The target is the bacterial ribosome association toxin RatA.

Target sequence: MYIESQDYLNQPATNVYPLVRDEMPKLVPYMPNVAELAQLSYERESSNRVRIVNRWRTEASIPAAAAKFIPAEAFTWIDRAFWKDDEYCVDYELEGYGWTAKGTNYFTPEGDGTLLKVTADVTIHPEKFKIPKFLFNTIFPLIEGAIKKAIQPNLTSLANGLRGYFASK

Starting minibinder: MKIKYENELVEMFEDDDGEFFIYLIETGETYHLDKYQFDIIKDVFELYEEVDEDIDLESVEELVEIVMSH

Predicted structure:
Amino acid sequence: MYIESQDYLNQPATNVYPLVRDEMPKLVPYMPNVAELAQLSYERESSNRVRIVNRWRTEASIPAAAAKFIPAEAFTWIDRAFWKDDEYCVDYELEGYGWTAKGTNYFTPEGDGTLLKVTADVTIHPEKFKIPKFLFNTIFPLIEGAIKKAIQPNLTSLANGLRGYFASK
Amino acid sequence: MKIKYENELVEMFEDDDGEFFIYLIETGETYHLDKYQFDIIKDVFELYEEVDEDIDLESVEELVEIVMSH
Repeated sequence: MYIESQDYLNQPATNVYPLVRDEMPKLVPYMPNVAELAQLSYERESSNRVRIVNRWRTEASIPAAAAKFIPAEAFTWIDRAFWKDDEYCVDYELEGYGWTAKGTNYFTPEGDGTLLKVTADVTIHPEKFKIPKFLFNTIFPLIEGAIKKAIQPNLTSLANGLRGYFASK
Repeated sequence: MKIKYENELVEMFEDDDGEFFIYLIETGETYHLDKYQFDIIKDVFELYEEVDEDIDLESVEELVEIVMSH
């Protein structure tokens, strides 16, 4: 399952990129449904390469019908990010209960601002979900849809976080 | 009679005796369900709505058949 978004920001990439890499907690108050962000590690591997591991938790209500099939643990995940400072992008891998994702965020200079592109390829691991076997082929596509609907705002909320943060200044 | 769920294709209801049914509007067919069958079918319809997916009559008929077989 592929997710993509693009957003233009009225701030130069030289301001946006280091803010997101190093000061993500300042953006969290402006990200809908984020209950927790905890940095687990920060390691500079070279002059242009930084690895950051974060744990995220959403406080979004799970819709009642989806909650019968999706365990609450699916809404906490580990984010392993590889920041490439000379390319103005970050490669990341997310690991949640019953799903994984891989993606890249690009911070491309455009005019006086930044074109933020967020990409993710999400894989659902169906054996982790509460699906009756005889209904698997009926329910599993819907579970994929529910996961996408539940996690896509969190994967694409970075632009909203940045806009909210910059507006607060 | 208490309607517990409805959409363009079905009405799901409990009668005055506490028995559970699904009525297929387009075909006029009514199926008697036990509580487990009723609840799981209702959960599937609600899940379709939560993910903004449309269901067609053929898929409704298949769902009822699969659930009633188990």

All structures and binding changes here are computed, reflecting how a model judges each variant's interface, and none is measured.

## Variant 1: Y48L, I66L, V67F, H70Y

What happens when the binder takes Y48L in its first helix and I66L, V67F and H70Y near its C-terminus? The calculation strongly disfavors the variant. In the starting design, Y48 rests against target L142, I66 and H70 meet target F134, and V67 grazes F134 and L135. The mutant cannot be placed reliably, so no single mutation can be blamed. The starting design remains the parent.

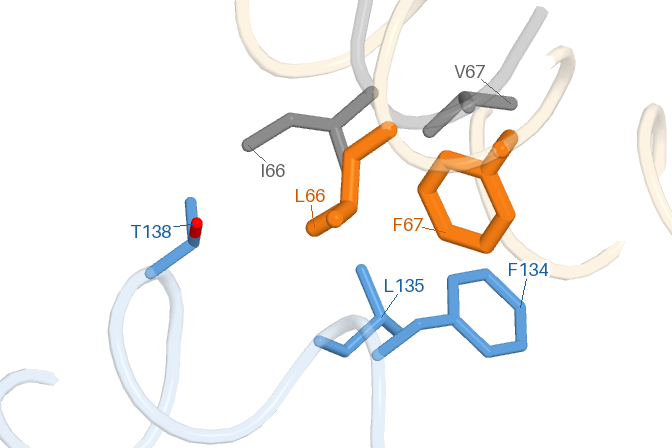
I66L and V67F near target F134, L135 and T138, with old side chains gray, new ones orange and target residues blue. Dashes in these pictures mark polar contacts in a single prediction; the text follows the consensus of the predictions, so the two can differ.

## Variant 2: V51I

How does V51I, in the binder's first helix, change the prediction? Predicted affinity holds about level. Isoleucine keeps valine's contacts with target L142 and A146 and adds G145, while binder E53 loses L142. The extra carbon seems to fit without offering a net gain, and valine stays.

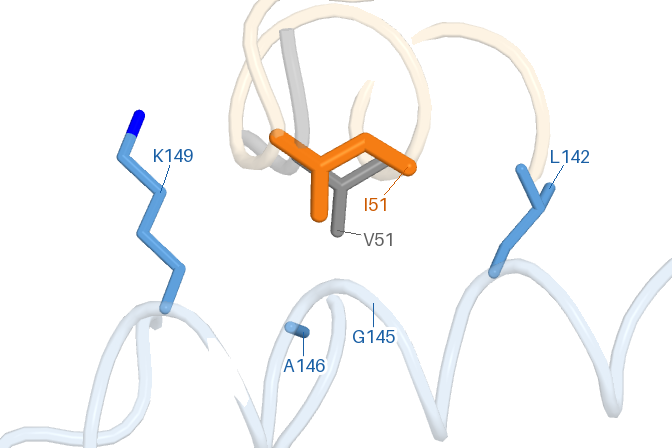
V51I beside target L142, G145, A146 and K149.

## Variant 3: E50K

What does the charge reversal E50K do in the same helix? The variant is predicted to bind far more weakly and is dropped. Binder E50 lies against target P63 and A65 and hydrogen-bonds to the backbone of A65 and A66, at the start of a helix. Such sites generally suit a negative charge and oppose a positive one. That may be the reason, though the model finds no dependable arrangement for the mutant.

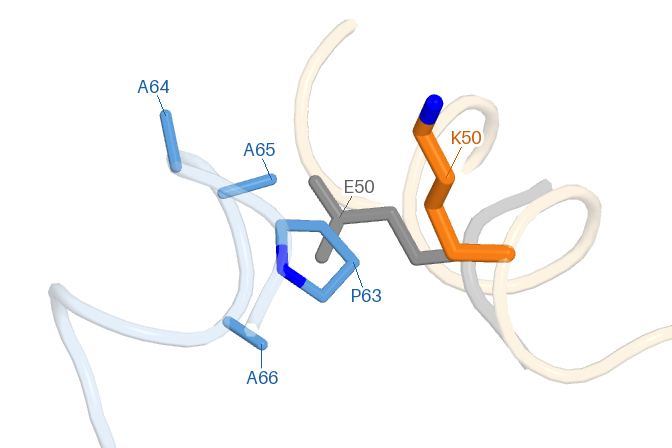
E50K near target P63, A64, A65 and A66.

## Variant 4: V44L

How does the binder fare with V44L, also in its first helix? It is less likely to bind, by the model. V44 makes a hydrophobic contact with target I139, and with leucine the binder's position becomes uncertain. A longer side chain may crowd this spot, so valine is retained.

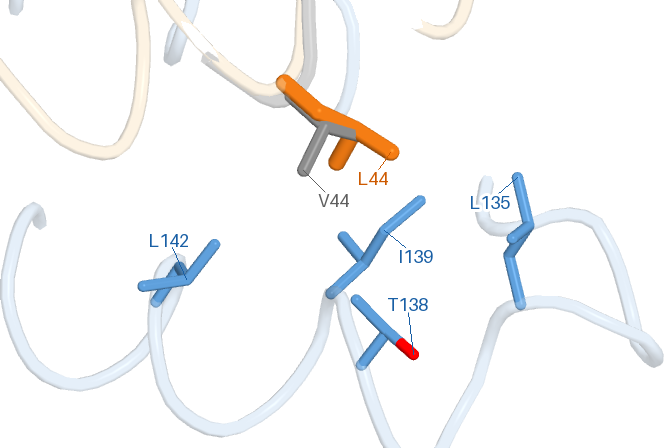
V44L near target L135, T138, I139 and L142.

## Variant 5: V67I

What follows from V67I in the binder's second helix? Predicted affinity falls. Valine only brushes target F134 and L135, whereas isoleucine presses against both, but binder V51 loses target L142. Added bulk at one end may shift the fit at the other. The parent is unchanged.

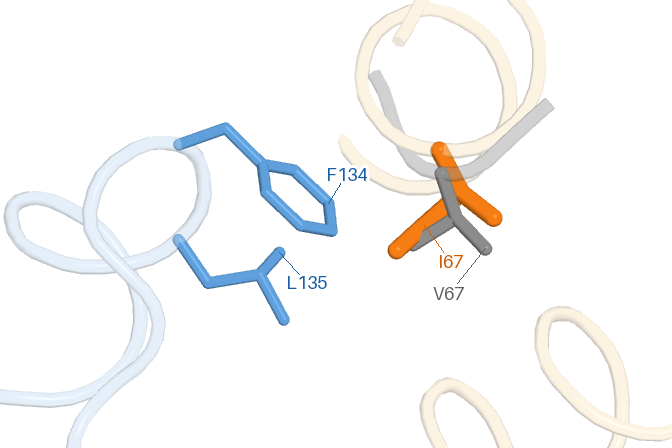
V67I beside target F134 and L135.

## Variant 6: E50V

What if binder position 50 takes valine, in E50V? The calculation favors the variant, which becomes the parent. Valine gives up glutamate's hydrogen bonds to target A65 and A66, but sits against P63 and A66 and keeps the backbone hydrogen bond to K149. Binder Y36 gains target F134, while E53 loses L142. A nonpolar side chain plausibly suits this proline and alanine surface well enough to outweigh the lost bonds.

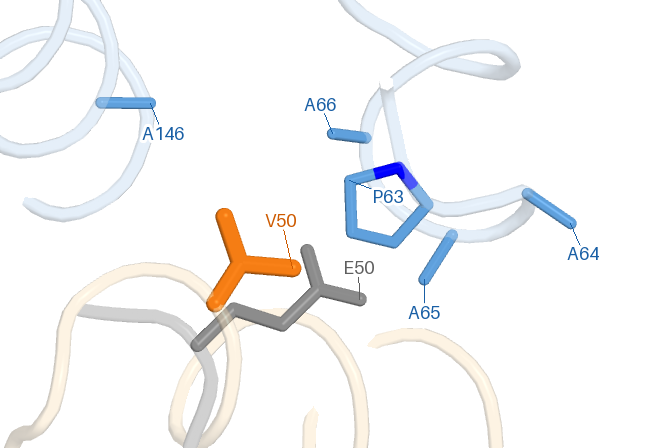
E50V beside target P63, A64, A65, A66 and A146.

## Variant 7: I66K

What is the effect of I66K in the binder's second helix? The variant is predicted to bind more tightly and is carried forward. Isoleucine touches target F134, whereas lysine lies along L135, presumably using its hydrocarbon stem. Elsewhere, binder L47 gains target I143 and V50 gains A146. No new salt bridge appears, so the benefit may come from better seating of the first helix.

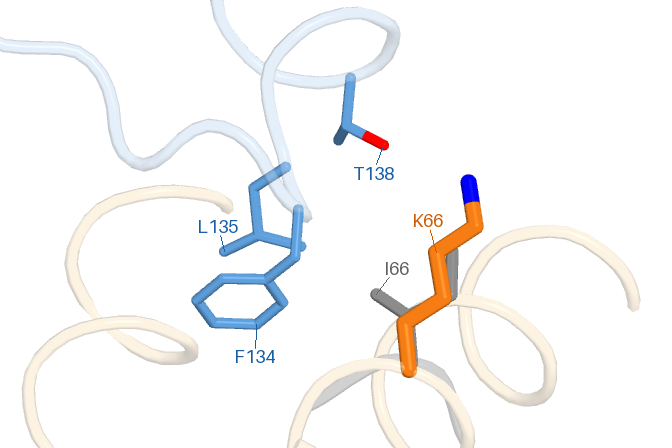
I66K near target F134, L135 and T138.

## Variant 8: V51S

How does this parent respond to V51S? Predicted binding weakens. Serine has the same target neighbors as valine, L142, G145 and A146, but offers them less nonpolar surface. Binder E53 regains L142, while Y36 loses F134, L47 loses I143 and V50 loses A146. The fit seems to loosen in this setting, and the mutation is set aside.

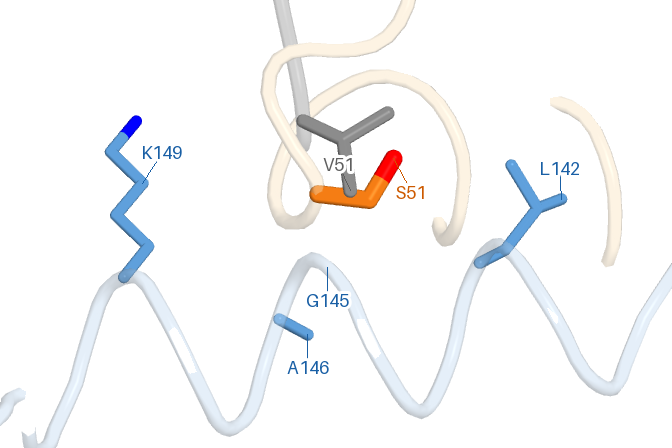
V51S beside target L142, G145, A146 and K149.

## Variant 9: I40T, D43W, E46Q, V51Q

What do I40T, D43W, E46Q and V51Q do together in the binder's first helix? Predicted affinity drops sharply. Position 40 goes from firm contact with target F69 and L135 to skimming P132 and L135. W43 trades aspartate's F69 contact and K68 salt bridge for I131, I139 and I143. Q46 adds F69, and Q51 hydrogen-bonds to the L142 backbone.

Meanwhile, binder L47 loses F69, Y36 loses F134 and V67 loses L135. The new contacts apparently fail to repay this disruption, though no mutation is isolated. None is kept.

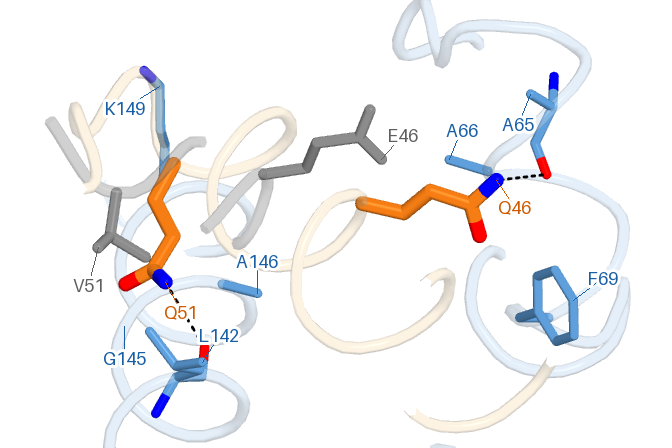
V51Q and E46Q with target A65, A66, F69, L142, G145, A146 and K149.

## Variant 10: D52G

What comes of D52G, in the loop after the binder's first helix? The prediction hardly moves. D52 forms a salt bridge with target K149 in the starting design, but in this parent it only grazes that residue, as does glycine. Binder I40 gains target I139. The aspartate appears to contribute little here, and the parent stands.

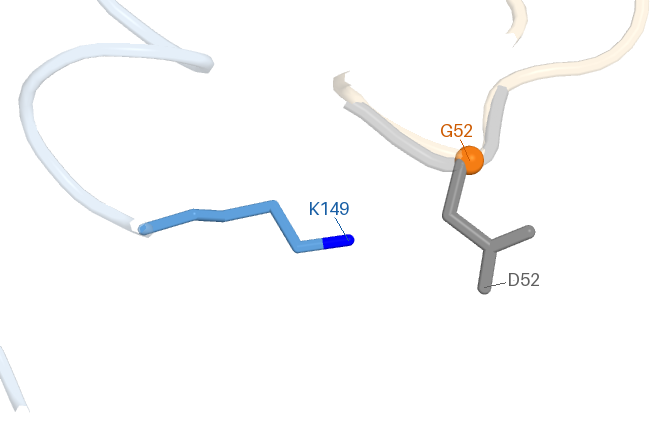
D52G near target K149.

## Variant 11: D43E, V44L, Y48Q, V50I

How do the first-helix mutations D43E, V44L, Y48Q and V50I fare as a set? The binder is much less likely to bind, by the model, and all are discarded. In the parent, these positions meet target K68 and F69, I139, L142, and P63 and A146, respectively. The variant yields no trustworthy complex. V44L was unfavorable alone in an earlier parent and may contribute, but the others' roles are unresolved.

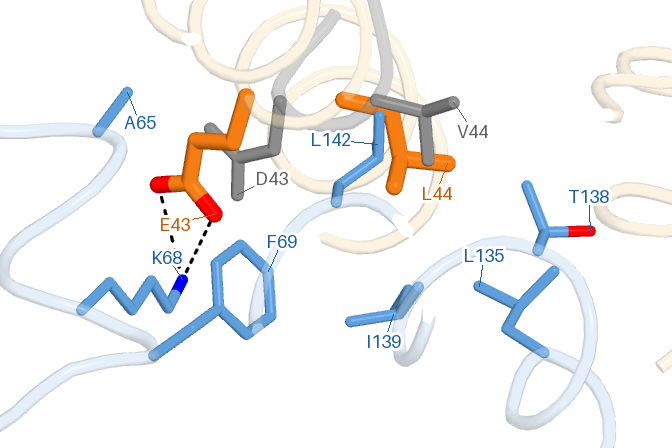
D43E and V44L near target A65, K68, F69, L135, T138, I139 and L142.

## Variant 12: V67Y

What does an aromatic ring do in the binder's second helix, with V67Y? The variant is heavily disfavored by the calculation. V67 rests on target L135, and with tyrosine the model cannot settle on a placement. Together with V67I and the group containing V67F, this suggests little room for anything larger than valine, which stays.

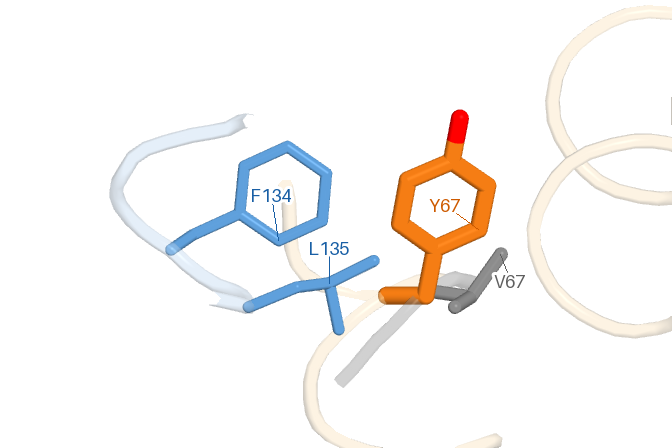
V67Y near target F134 and L135.

## Variant 13: V51I

What does V51I do now that the parent carries V50 and K66? Predicted affinity is again essentially unchanged. Both side chains touch target L142, G145 and A146, and binder I40 picks up I139. The site seems to accept either branched residue, and the mutation is not adopted.

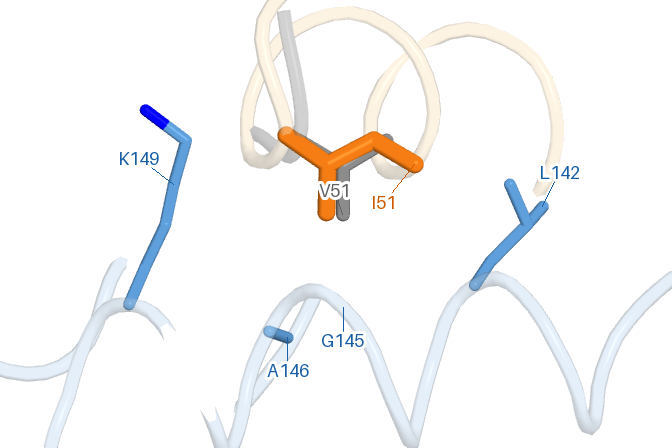
V51I beside target L142, G145, A146 and K149.

## Variant 14: D43G, V50L, V51S, H70N

What results from combining D43G, V50L and V51S in the first helix with H70N at the binder's C-terminus? Predicted affinity rises, and this becomes the parent. G43 gives up the salt bridge to target K68 and only skims A65, A66 and F69. L50 keeps P63 and exchanges A146 for I62. S51 and N70 retain their predecessors' partners.

Binder K42 now meets target A65, and E46 reaches P63 and hydrogen-bonds to the A65 backbone, although Y36 loses F134, I40 loses L135 and L47 loses I143. The helix may have shifted so that E46 plays the part E50 once did. No mutation earns the credit separately, and V51S, unfavorable alone, is carried along with the rest.

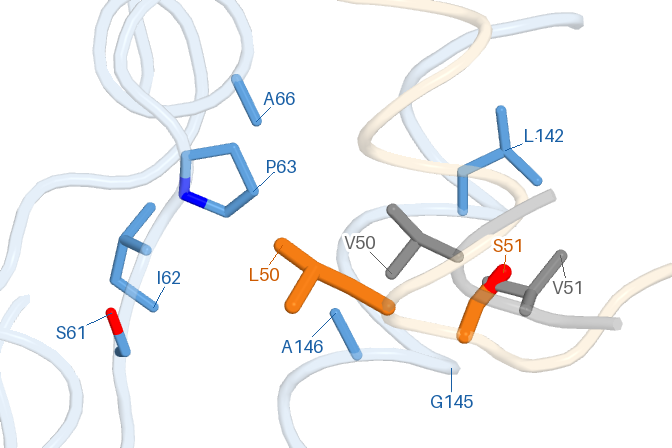
V50L and V51S with target S61, I62, P63, A66, L142, G145 and A146.

## Variant 15: E29I, D39E, L50Y, S51T

What about E29I in a binder strand, with D39E, L50Y and S51T in the first helix? The variant is predicted to bind more weakly and is not kept. Position 29 has no consistent target contact either way, and E39 preserves the salt bridge that D39 makes with target K68. Y50 keeps I62 but leaves P63 for A146 and K149. T51 loses L142, and binder D52 loses its packing against K149. The lost contacts could explain the decline, but the mutations cannot be separated.

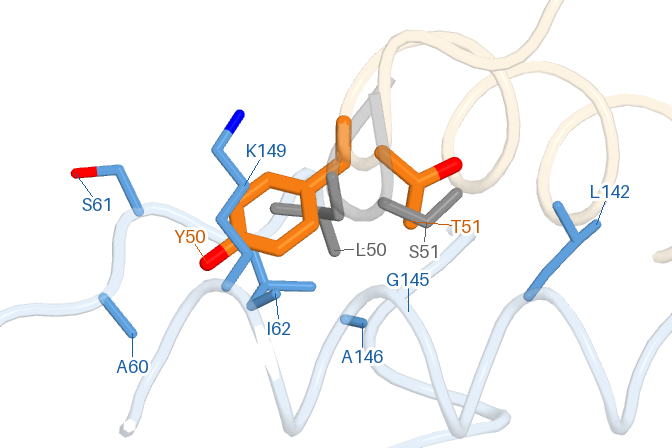
L50Y and S51T with target A60, S61, I62, L142, G145, A146 and K149.

## Variant 16: G43L, E46I, L50E, N70K

How does the binder respond to G43L, E46I, L50E and N70K? The model rates it far less likely to bind, so the parent stays. L43 fills in against target A65, K68 and F69, and K70 still meets F134. I46 touches only A65, losing glutamate's hydrogen bonds to the A65 and A66 backbone. E50 takes up those bonds and adds A64, but loses I62.

Binder L47 gains A65 and I139, while I40 loses F69, K42 loses A65 and S51 loses L142. Moving the glutamate and adding bulk at 43 may together displace the helix.

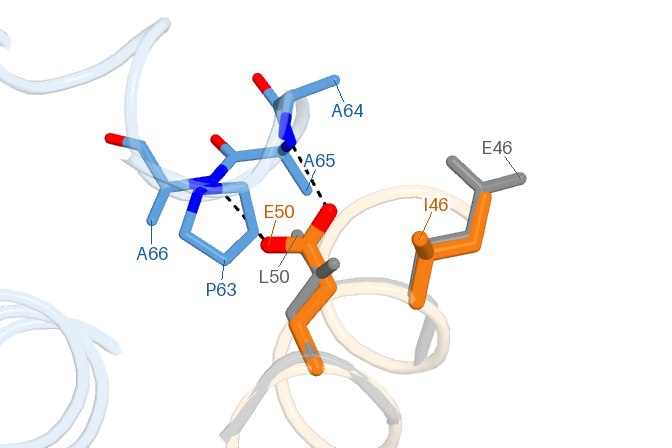
L50E and E46I near target P63, A64, A65 and A66, with the old binder laid onto the new pose.

## Variant 17: K42L

What does K42L do in the binder's first helix? The calculation shows no clear preference. Leucine touches target A65 just as lysine does, and binder I40 loses F69. The positive charge seems unimportant to this contact, and lysine is retained.

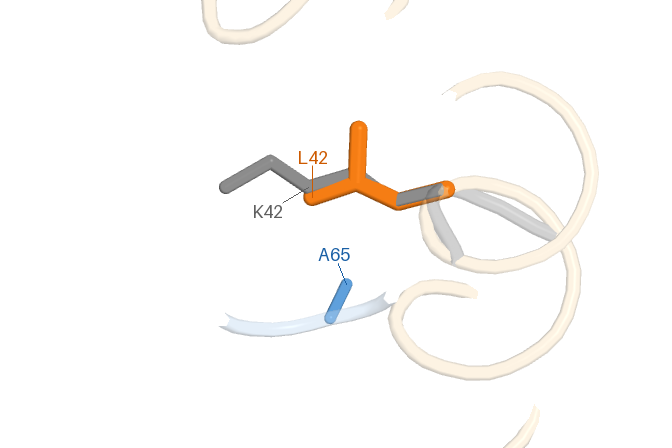
K42L beside target A65.

## Variant 18: I40L

How does the nearby binder mutation I40L fare? Predicted binding stays about the same. Leucine keeps target F69 and adds L135, while binder L50 loses I62. The gain and loss may offset each other, and the parent keeps isoleucine.

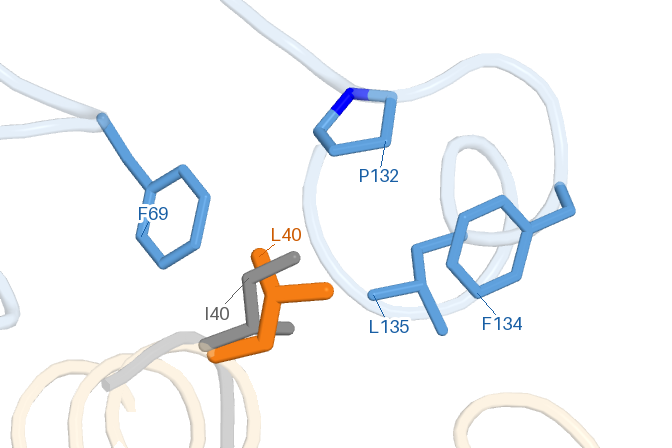
I40L with target F69, P132, F134 and L135.

## What the predictions favor

The best design is variant 14, which differs from the start by D43G, E50L, V51S, I66K and H70N. It is predicted to bind much more tightly than the start, with a confidently modelled interface.

Final sequence: MKIKYENELVEMFEDDDGEFFIYLIETGETYHLDKYQFDIIKGVFELYELSDEDIDLESVEELVEKVMSN

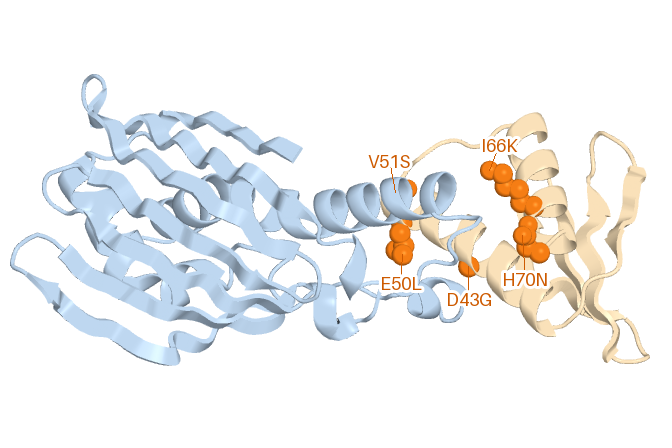
The whole final complex, with the target pale blue, the binder pale orange and side chains that differ from the start as orange spheres.

Against RatA, the predictions favor a binder helix with a closely fitted nonpolar face. Isoleucine or leucine at binder position 40 meets target F69, V44 meets I139, L47 spans A66, F69 and L142, and Y48 rests on L142. Position 50 does well with valine or, within the favored group, leucine against target P63. Near the C-terminus, lysine is preferred to isoleucine at 66, and valine suits 67, both against target L135.

Acidic binder residues border this face. E46 hydrogen-bonds to the target's A65 and A66 backbone, D39 pairs with K68, and D52 pairs with K149, although D52 was dispensable in an earlier parent. Binder position 42 accepts lysine or leucine. Glycine at 43, serine at 51 and asparagine at 70 are supported only in combination with L50.

The calculations argue against lysine at binder position 50, leucine at 44, anything tried that is larger than valine at 67, and serine at 51 on its own. They also caution against adding bulk just to make a contact, since a local gain often comes with a loss elsewhere on the interface.